Researcher: How does a small helical protein grip a surface where exposed hydrophobic side chains lie among hydroxyl groups and charges of both signs? That is the problem at this site on the nucleoside diphosphate kinase regulator from Alphaproteobacteria.

The target sequence is: MPSPNLFPAVTLSSDDYVRLLGLAATSAASEPDVSDYLGAELERAMVVRSGEVMPTVVAMNARVTFRNEATGRVRTVTLVYPSEADLAAGKVSVLTPIGAALIGVAEGHSICWYTRSGEAKTLTVLEVEK

The starting minibinder is: HLSPKEIEKKKKEAIAGAPVIKEMIKKIYKKLKGNPKTQEPVVEHLDDLIKKMHKEKGLYYELLSKERQEKLKQELLDFMKKQ

Predicted structure:
């Protein structure tokens, strides 16, 4: 196991899925660790038709509120593709450890992800807004 | 706002980059071999995939001639049909 609770099911619309496949491929050389993590998530993802993703599932361009379980701190970010990242606007690239961990995860589920130093972190998705 | 010199540089980069993008997409499609649930979306969203992969590589897909754009797409479709 990765535990089902630590590696929750990932659900993606077909258009997000295909674009994320391309992103993982184009970024493999420059961001190998995040691209590998994203690629592994895509291999096990449930792919559904556009518009059939439940509104409680983190999709691209969703506004996501999550809690860092180690600190208790709550953050809200908008999950975007790398070219659209904007720290001042709260737009976080899916090609970051946090972004890759959040994509496709439903409200109420927790995710385990690793920092660059190898430290394990747990995040809980609290709310997904469209 | 790009100068004429910058536009010509970006066009040359897009021309050189198109075969690279093509080979990346071929690799993606081959890795999905035997799984039509995941291969069919790649065909369905091929136009968007091509455009977005160029964007992520900093390549200006729109600077390719219409003929080059169609050739790239058709070569990929032909490859996918042969798989």
């Amino acid at each position: 196991m990765p535990s089902p609770n630590l590696f929750p099911a990932v659900t993606l619309s077909s258009d997000d899925y295909v674009r994320l496949l391309g992103l993982a491929a184009t970024s493999a050389a420059s961001e190998p660790d995040v691209s590998d993590y994203l690629g592994a998530e895509l291999e096990r993802a449930m792919v559904v038709r556009s518009g059939e993703v439940m509104p409680t599932v983190v999709a691209m361009n969703a506004r996501v509120t999550f809690r860092n379980e180690a600190t208790g701190r709550v953050r809200t970010v908008t999950l975007v593709y790398p070219s659209e990242a904007d720290l001042a606007a709260g737009k976080v690239s899916v090609l970051t450890p946090i972004g890759a961990a959040l994509i496709g995860v439903a409200e109420g589920h927790s995710i385990c992800w690793y920092t660059r130093s190898g430290e394990a972190k747990t995040l809980t998705v609290l709310e997904v807004e469209k | 706002h790009l100068s004429p010199k910058e536009i010509e540089k970006k066009k040359k980069e897009a021309i050189a980059g198109a075969p690279v993008i093509k080979e990346m997409i071929k690799k993606i499609y081959k890795k999905l071999k035997g799984n039509p649930k995941t291969q069919e979306p790649v065909v369905e969203h091929l136009d968007d995939l091509i455009k977005k992969m160029h964007k992520e590589k900093g390549l200006y897909y729109e600077l390719l001639s219409k003929e080059r754009q169609e050739k790239l797409k058709q070569e990929l479709l032909d490859f996918m049909k042969k798989q």

Modeller: The interfaces are computer-generated structures, and the binding effects are predicted from them, not measured. From binder helix 1, M24 touches target T26, and I28 meets target L21 and A25. Binder helix 2 supplies the other contacts, running along the target's helical stretch from S14 to T26. This sequence is our initial working design, and each mutant is compared with the working design of the moment.

Researcher: What do I28Q and M53N do together?

Modeller: They are predicted to impair binding severely. Binder I28 normally rests on target L21 and A25, and M53, in helix 2, covers target G22 and T26. With the amides, the binder has no reliable placement. Polar groups probably suit these largely nonpolar contacts poorly, but neither substitution can be blamed separately.

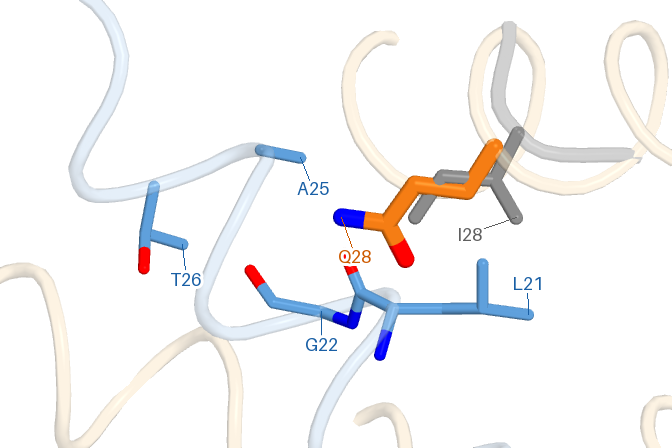
I28Q is overlaid on the earlier pose, with the old side chain gray, the new one orange, and target L21, G22, A25 and T26 blue. In every panel, a dashed line is a polar contact in that particular model; a bond that most other predictions lack is treated as absent in the text.

Researcher: What about K57G, in helix 2?

Modeller: Predicted affinity decreases sharply. The lysine lies against target T26, whereas the mutant's position is uncertain. Glycine removes that side chain and tends to loosen helices, and either effect could contribute.

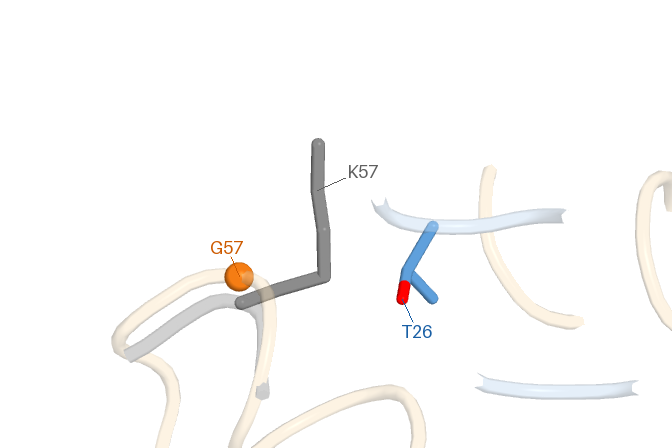
K57G is overlaid on the earlier pose beside target T26.

Researcher: And E56M, next door?

Modeller: It scores far below the working design. Binder E56 forms a salt bridge with target R19 and touches target L23. Methionine offers hydrophobic surface but no charge, and no dependable complex emerges. Losing the partner for R19 is a plausible cause.

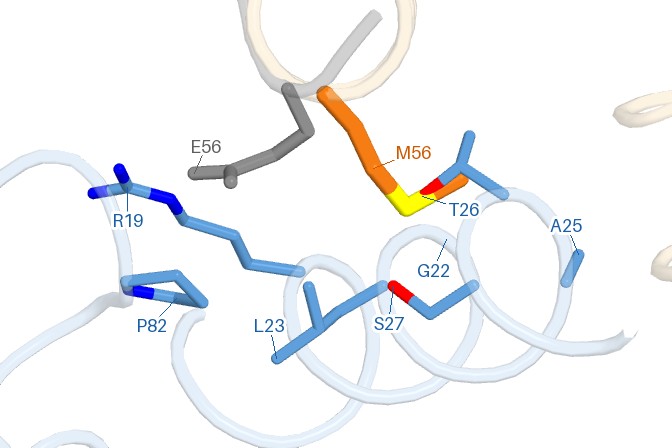
E56M is superimposed on the earlier pose near target R19, L23 and T26.

Researcher: How does I28M fare with P41V?

Modeller: The pair is predicted to be very harmful. Binder M28 keeps the contact with target L21 but loses A25. In helix 2, proline sits against target S14, while valine only grazes S14, Y17 and V18. The fit seems looser in both places, though this mutant cannot separate their effects.

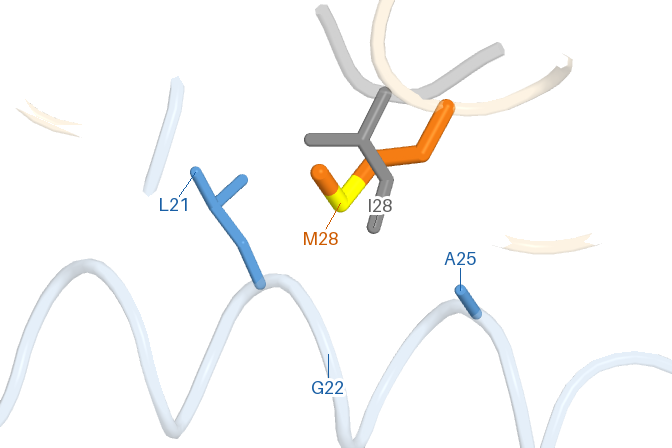
I28M is shown with target L21, G22 and A25.

Researcher: What happens with M53R?

Modeller: Predicted affinity decreases greatly. Methionine lies over target G22 and T26, and the arginine mutant cannot be placed with confidence. Because G22 has no side chain, it leaves a shallow patch that probably suits a flexible nonpolar group better than a charged one that must shed water.

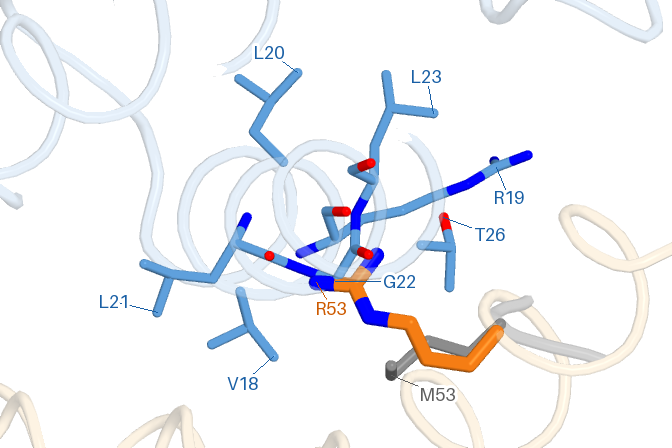
M53R is overlaid on the earlier pose near target R19, G22 and T26.

Researcher: And T38V, early in helix 2?

Modeller: This mutant scores far below the working design. Both side chains touch target Y17, and binder H45 even gains a hydrogen bond to target D15, so the contacts do not explain the result. Valine has a methyl in place of threonine's hydroxyl, which may mean that polarity matters here.

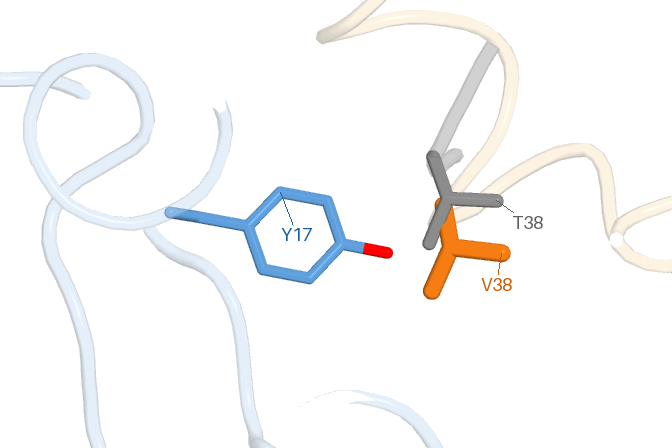
T38V is shown beside target Y17.

Researcher: What does K55Y do, toward the other end of that helix?

Modeller: It is predicted to improve binding, and joins the working design. Binder K55 sits near target R19, positive against positive. Tyrosine instead leans on target S83 and hydrogen-bonds to it, while binder M24 loses its contact with target T26. Relief of the repulsion, the new contact, or both may account for the gain.

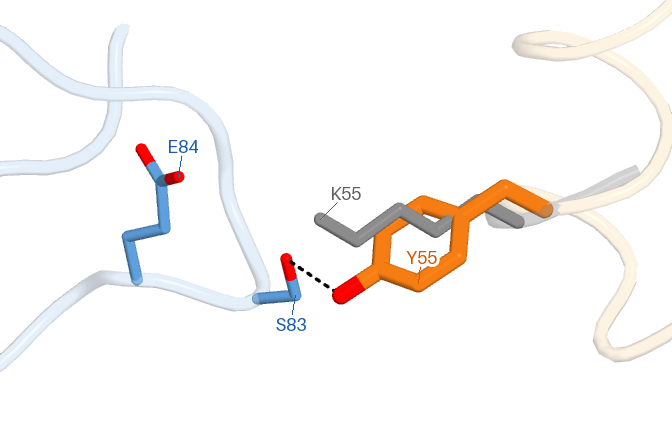
K55Y is shown with target S83 and E84.

Researcher: How about I28M with E56F?

Modeller: Together they are predicted to be strongly harmful. Binder I28 normally meets target L21 and A25, and E56 pairs with target R19, but this mutant has no trustworthy pose. Like methionine, phenylalanine at 56 cannot form the salt bridge, although the substitution at 28 may share responsibility.

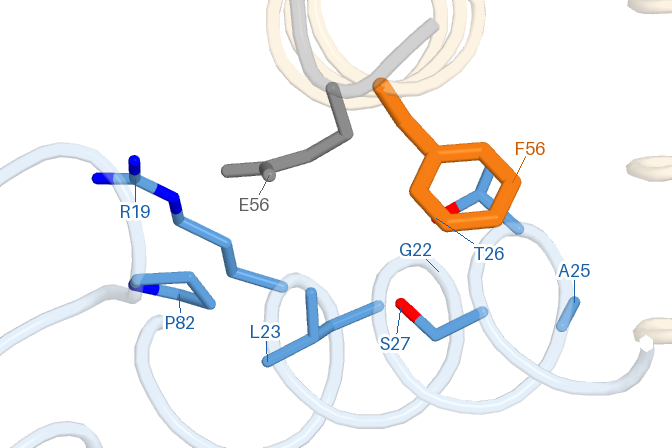
E56F is superimposed on the earlier pose near target R19, L23 and P82.

Researcher: And L49F, in the middle of helix 2?

Modeller: Predicted affinity decreases steeply. Leucine nestles against target V18, and with phenylalanine the binding arrangement is unresolved. Both are hydrophobic, so the likely difficulty is fitting a larger, rigid ring between the helices.

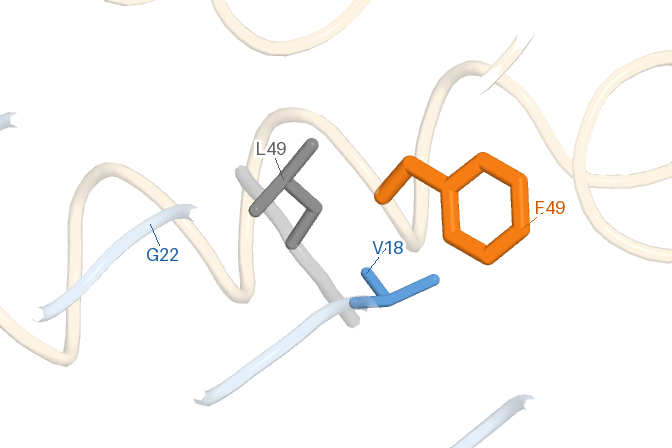
L49F is shown with target V18 and G22.

Researcher: What comes of I28L plus H45N?

Modeller: That combination scores far below the working design. Binder H45, in helix 2, hydrogen-bonds to target S14 and lies against S14, D15 and V18. Asparagine is smaller, while leucine shifts the branching of the side chain facing target L21 and A25. Either could spoil the fit, and there is no reliable pose to inspect.

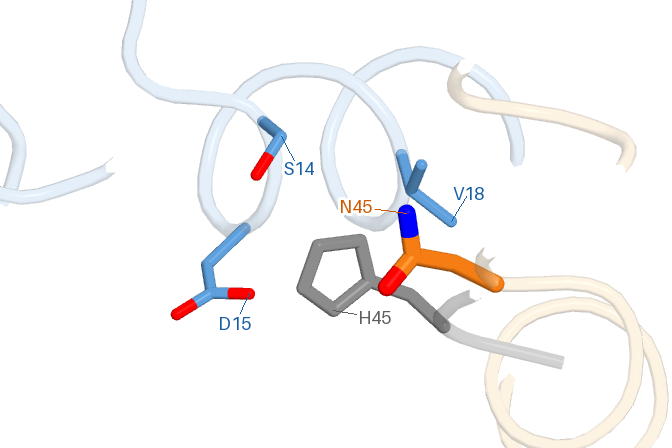
H45N is shown with target S14, D15 and V18.

Researcher: What is the effect of K57Q?

Modeller: It is predicted to impair binding. Glutamine retains lysine's contact with target T26 and adds a hydrogen bond to its backbone, so the contacts offer no clear reason. Lysine's length or charge may matter more than the extra bond.

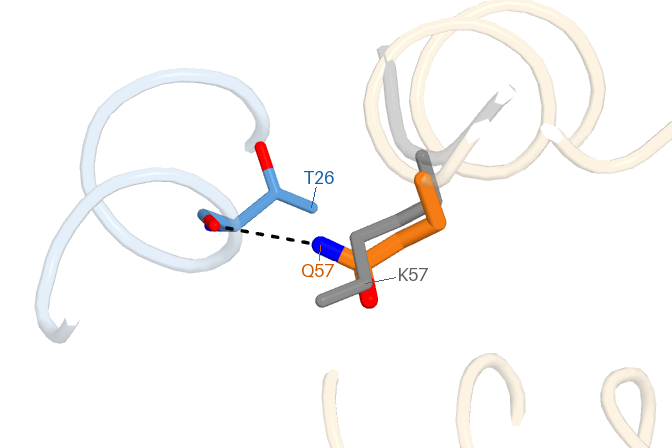
K57Q is shown beside target T26.

Researcher: And T38R?

Modeller: Predicted affinity increases, so the working design now carries R38 alongside Y55. Arginine keeps threonine's contact with target Y17 and also hydrogen-bonds to the backbone of target L42, E43 and A45. Its long side chain ends in hydrogen-bond donors, which probably suit the carbonyl oxygens exposed where that target helix gives way to a loop.

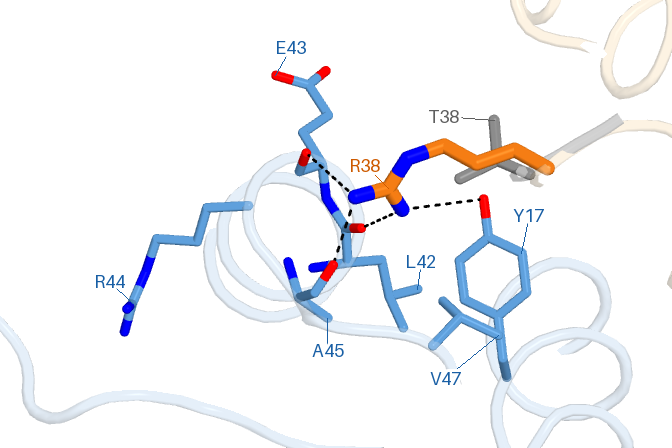
T38R is shown with target Y17, L42, E43 and A45.

Researcher: What does R38F do from there?

Modeller: It is predicted to be very harmful. Phenylalanine touches target Y17 and V47, but arginine's backbone hydrogen bonds are gone. Taken with the valine result, this suggests that hydrophobic contact alone is not enough at binder position 38.

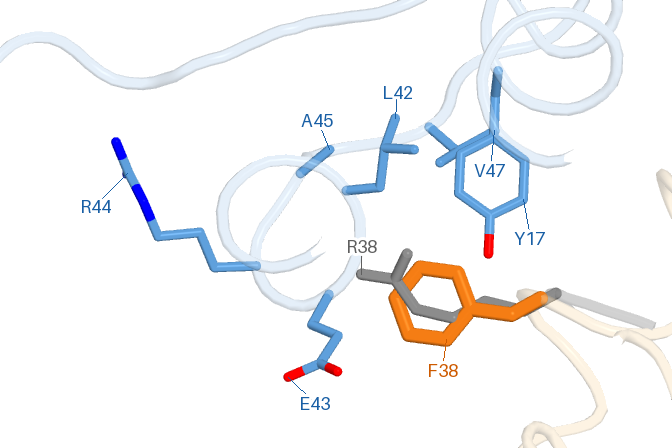
R38F is shown with target Y17, L42, E43, A45 and V47.

Researcher: How do H45D and K57D fare together?

Modeller: They score far below the working design. Binder H45 normally engages target S14, D15 and V18, and K57 meets target T26, but the mutant finds no convincing placement. Aspartate is shorter than either residue, and at 45 it might repel target D15. Their individual costs remain unknown.

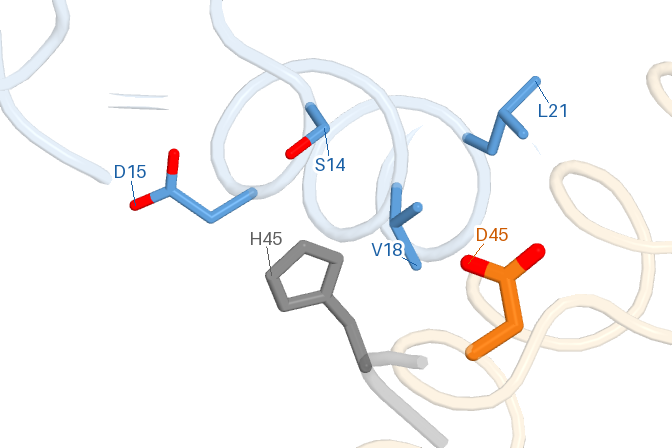
H45D is overlaid on the earlier pose near target S14, D15 and V18.

Researcher: What about restoring the lysine with Y55K?

Modeller: That is predicted to be harmless, scoring about level, and the working design keeps Y55. Tyrosine's hydrogen bond to target S83 disappears, and lysine merely brushes target S83 and E84. Here it is not close to target R19, so the earlier gain may owe more to avoiding repulsion than to tyrosine itself.

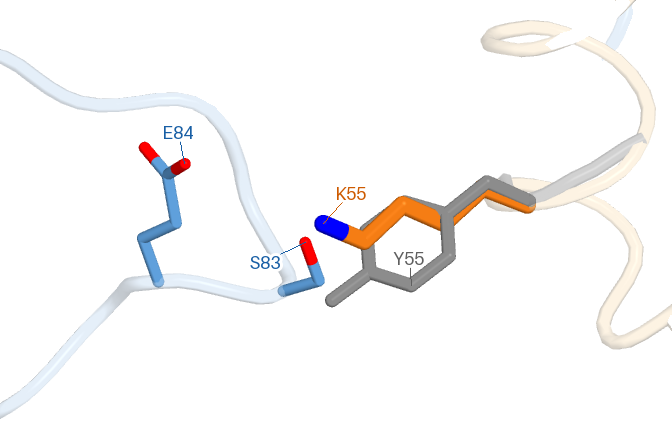
Y55K is shown with target S83 and E84.

Researcher: And P41V by itself?

Modeller: Predicted affinity is essentially unchanged, and P41 stays. Valine touches target S14 as proline does. Binder H45 gains a hydrogen bond to target D15, and binder E56 a contact with target T26, without evident benefit. This points toward I28M as the trouble in their earlier pairing, although the background differs.

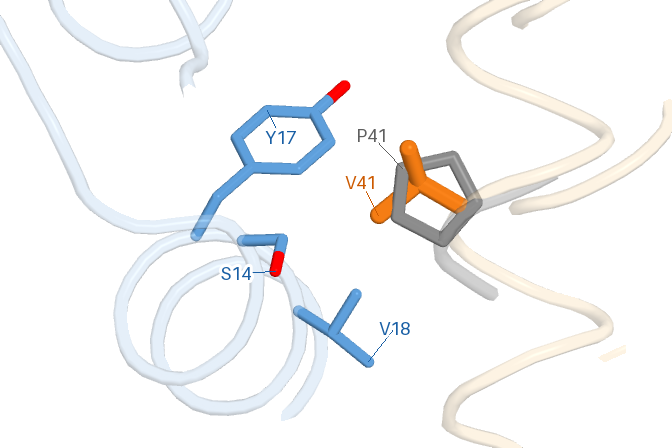
P41V is shown with target S14, Y17 and V18.

Researcher: What happens when K52F, also in helix 2, accompanies Y55K?

Modeller: The mutant scores above the working design, and both substitutions are kept. Binder K52 presses a like charge against target R19, whereas phenylalanine lies against R19, L23 and Y81 without that repulsion. Binder K55 trades tyrosine's bond to target S83 for a salt bridge with target E84, and binder E56 now hydrogen-bonds to S83. Since Y55K alone is neutral, K52F probably drives the gain, though the two may cooperate.

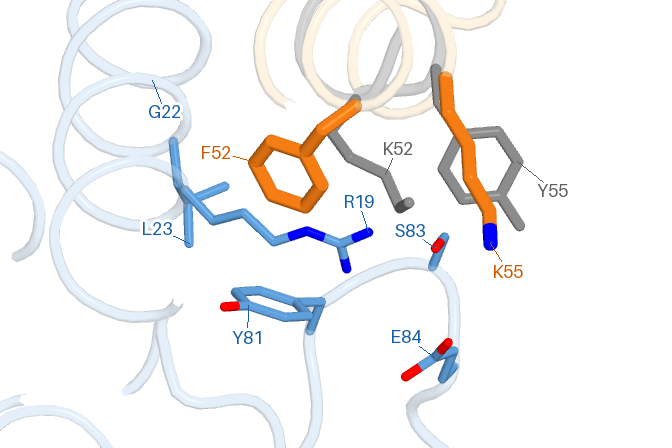
K52F and Y55K are shown with target R19, L23, Y81, S83 and E84.

Researcher: Which design ranks highest overall?

Modeller: The one that differs from the start by T38R and K52F. It scores far above the starting design, and its interface is predicted with confidence.

Its sequence is: HLSPKEIEKKKKEAIAGAPVIKEMIKKIYKKLKGNPKRQEPVVEHLDDLIKFMHKEKGLYYELLSKERQEKLKQELLDFMKKQ

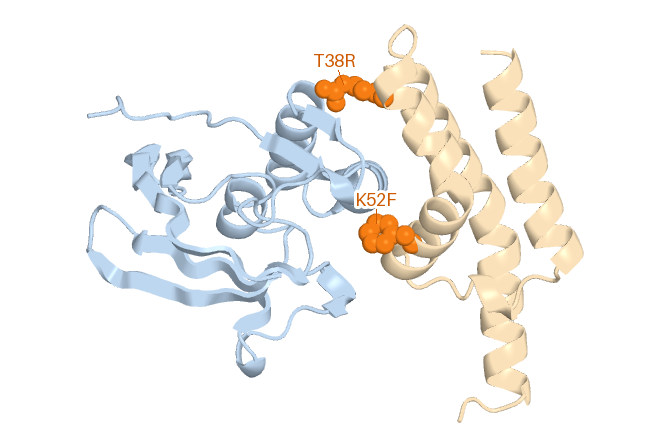
The whole final complex shows the target in pale blue and the binder in pale orange, with the T38R and K52F side chains as orange spheres.

Researcher: So what does this target want from a binder?

Modeller: The predictions favor a helix with a closely fitted nonpolar middle and polar contacts at either end. At one end, binder R38 reaches the target backbone at L42, E43 and A45, and binder H45 bonds to target S14. In the middle, binder L49 covers target V18, M53 covers target G22 and T26, and aromatic F52 spans target R19, L23 and Y81. Helix 1 adds M24 against target T26 and I28 against target L21 and A25, although the case for keeping I28 and H45 rests on paired substitutions.

Target R19 appears to prefer neutral or acidic neighbours, and in the final model its salt bridge is with binder D48. At the far end, the predictions favor glutamate at binder position 56, beside target L23 and S83, and lysine at 57, against target T26. Binder position 41 accepts proline or valine, and 55 accepts tyrosine or a lysine that stays clear of R19.

In the binder, they argue against purely hydrophobic side chains at 38, a bulky ring at 49, a positive charge at 52 or 53, losing the acid at 56, and shorter, uncharged residues at 57.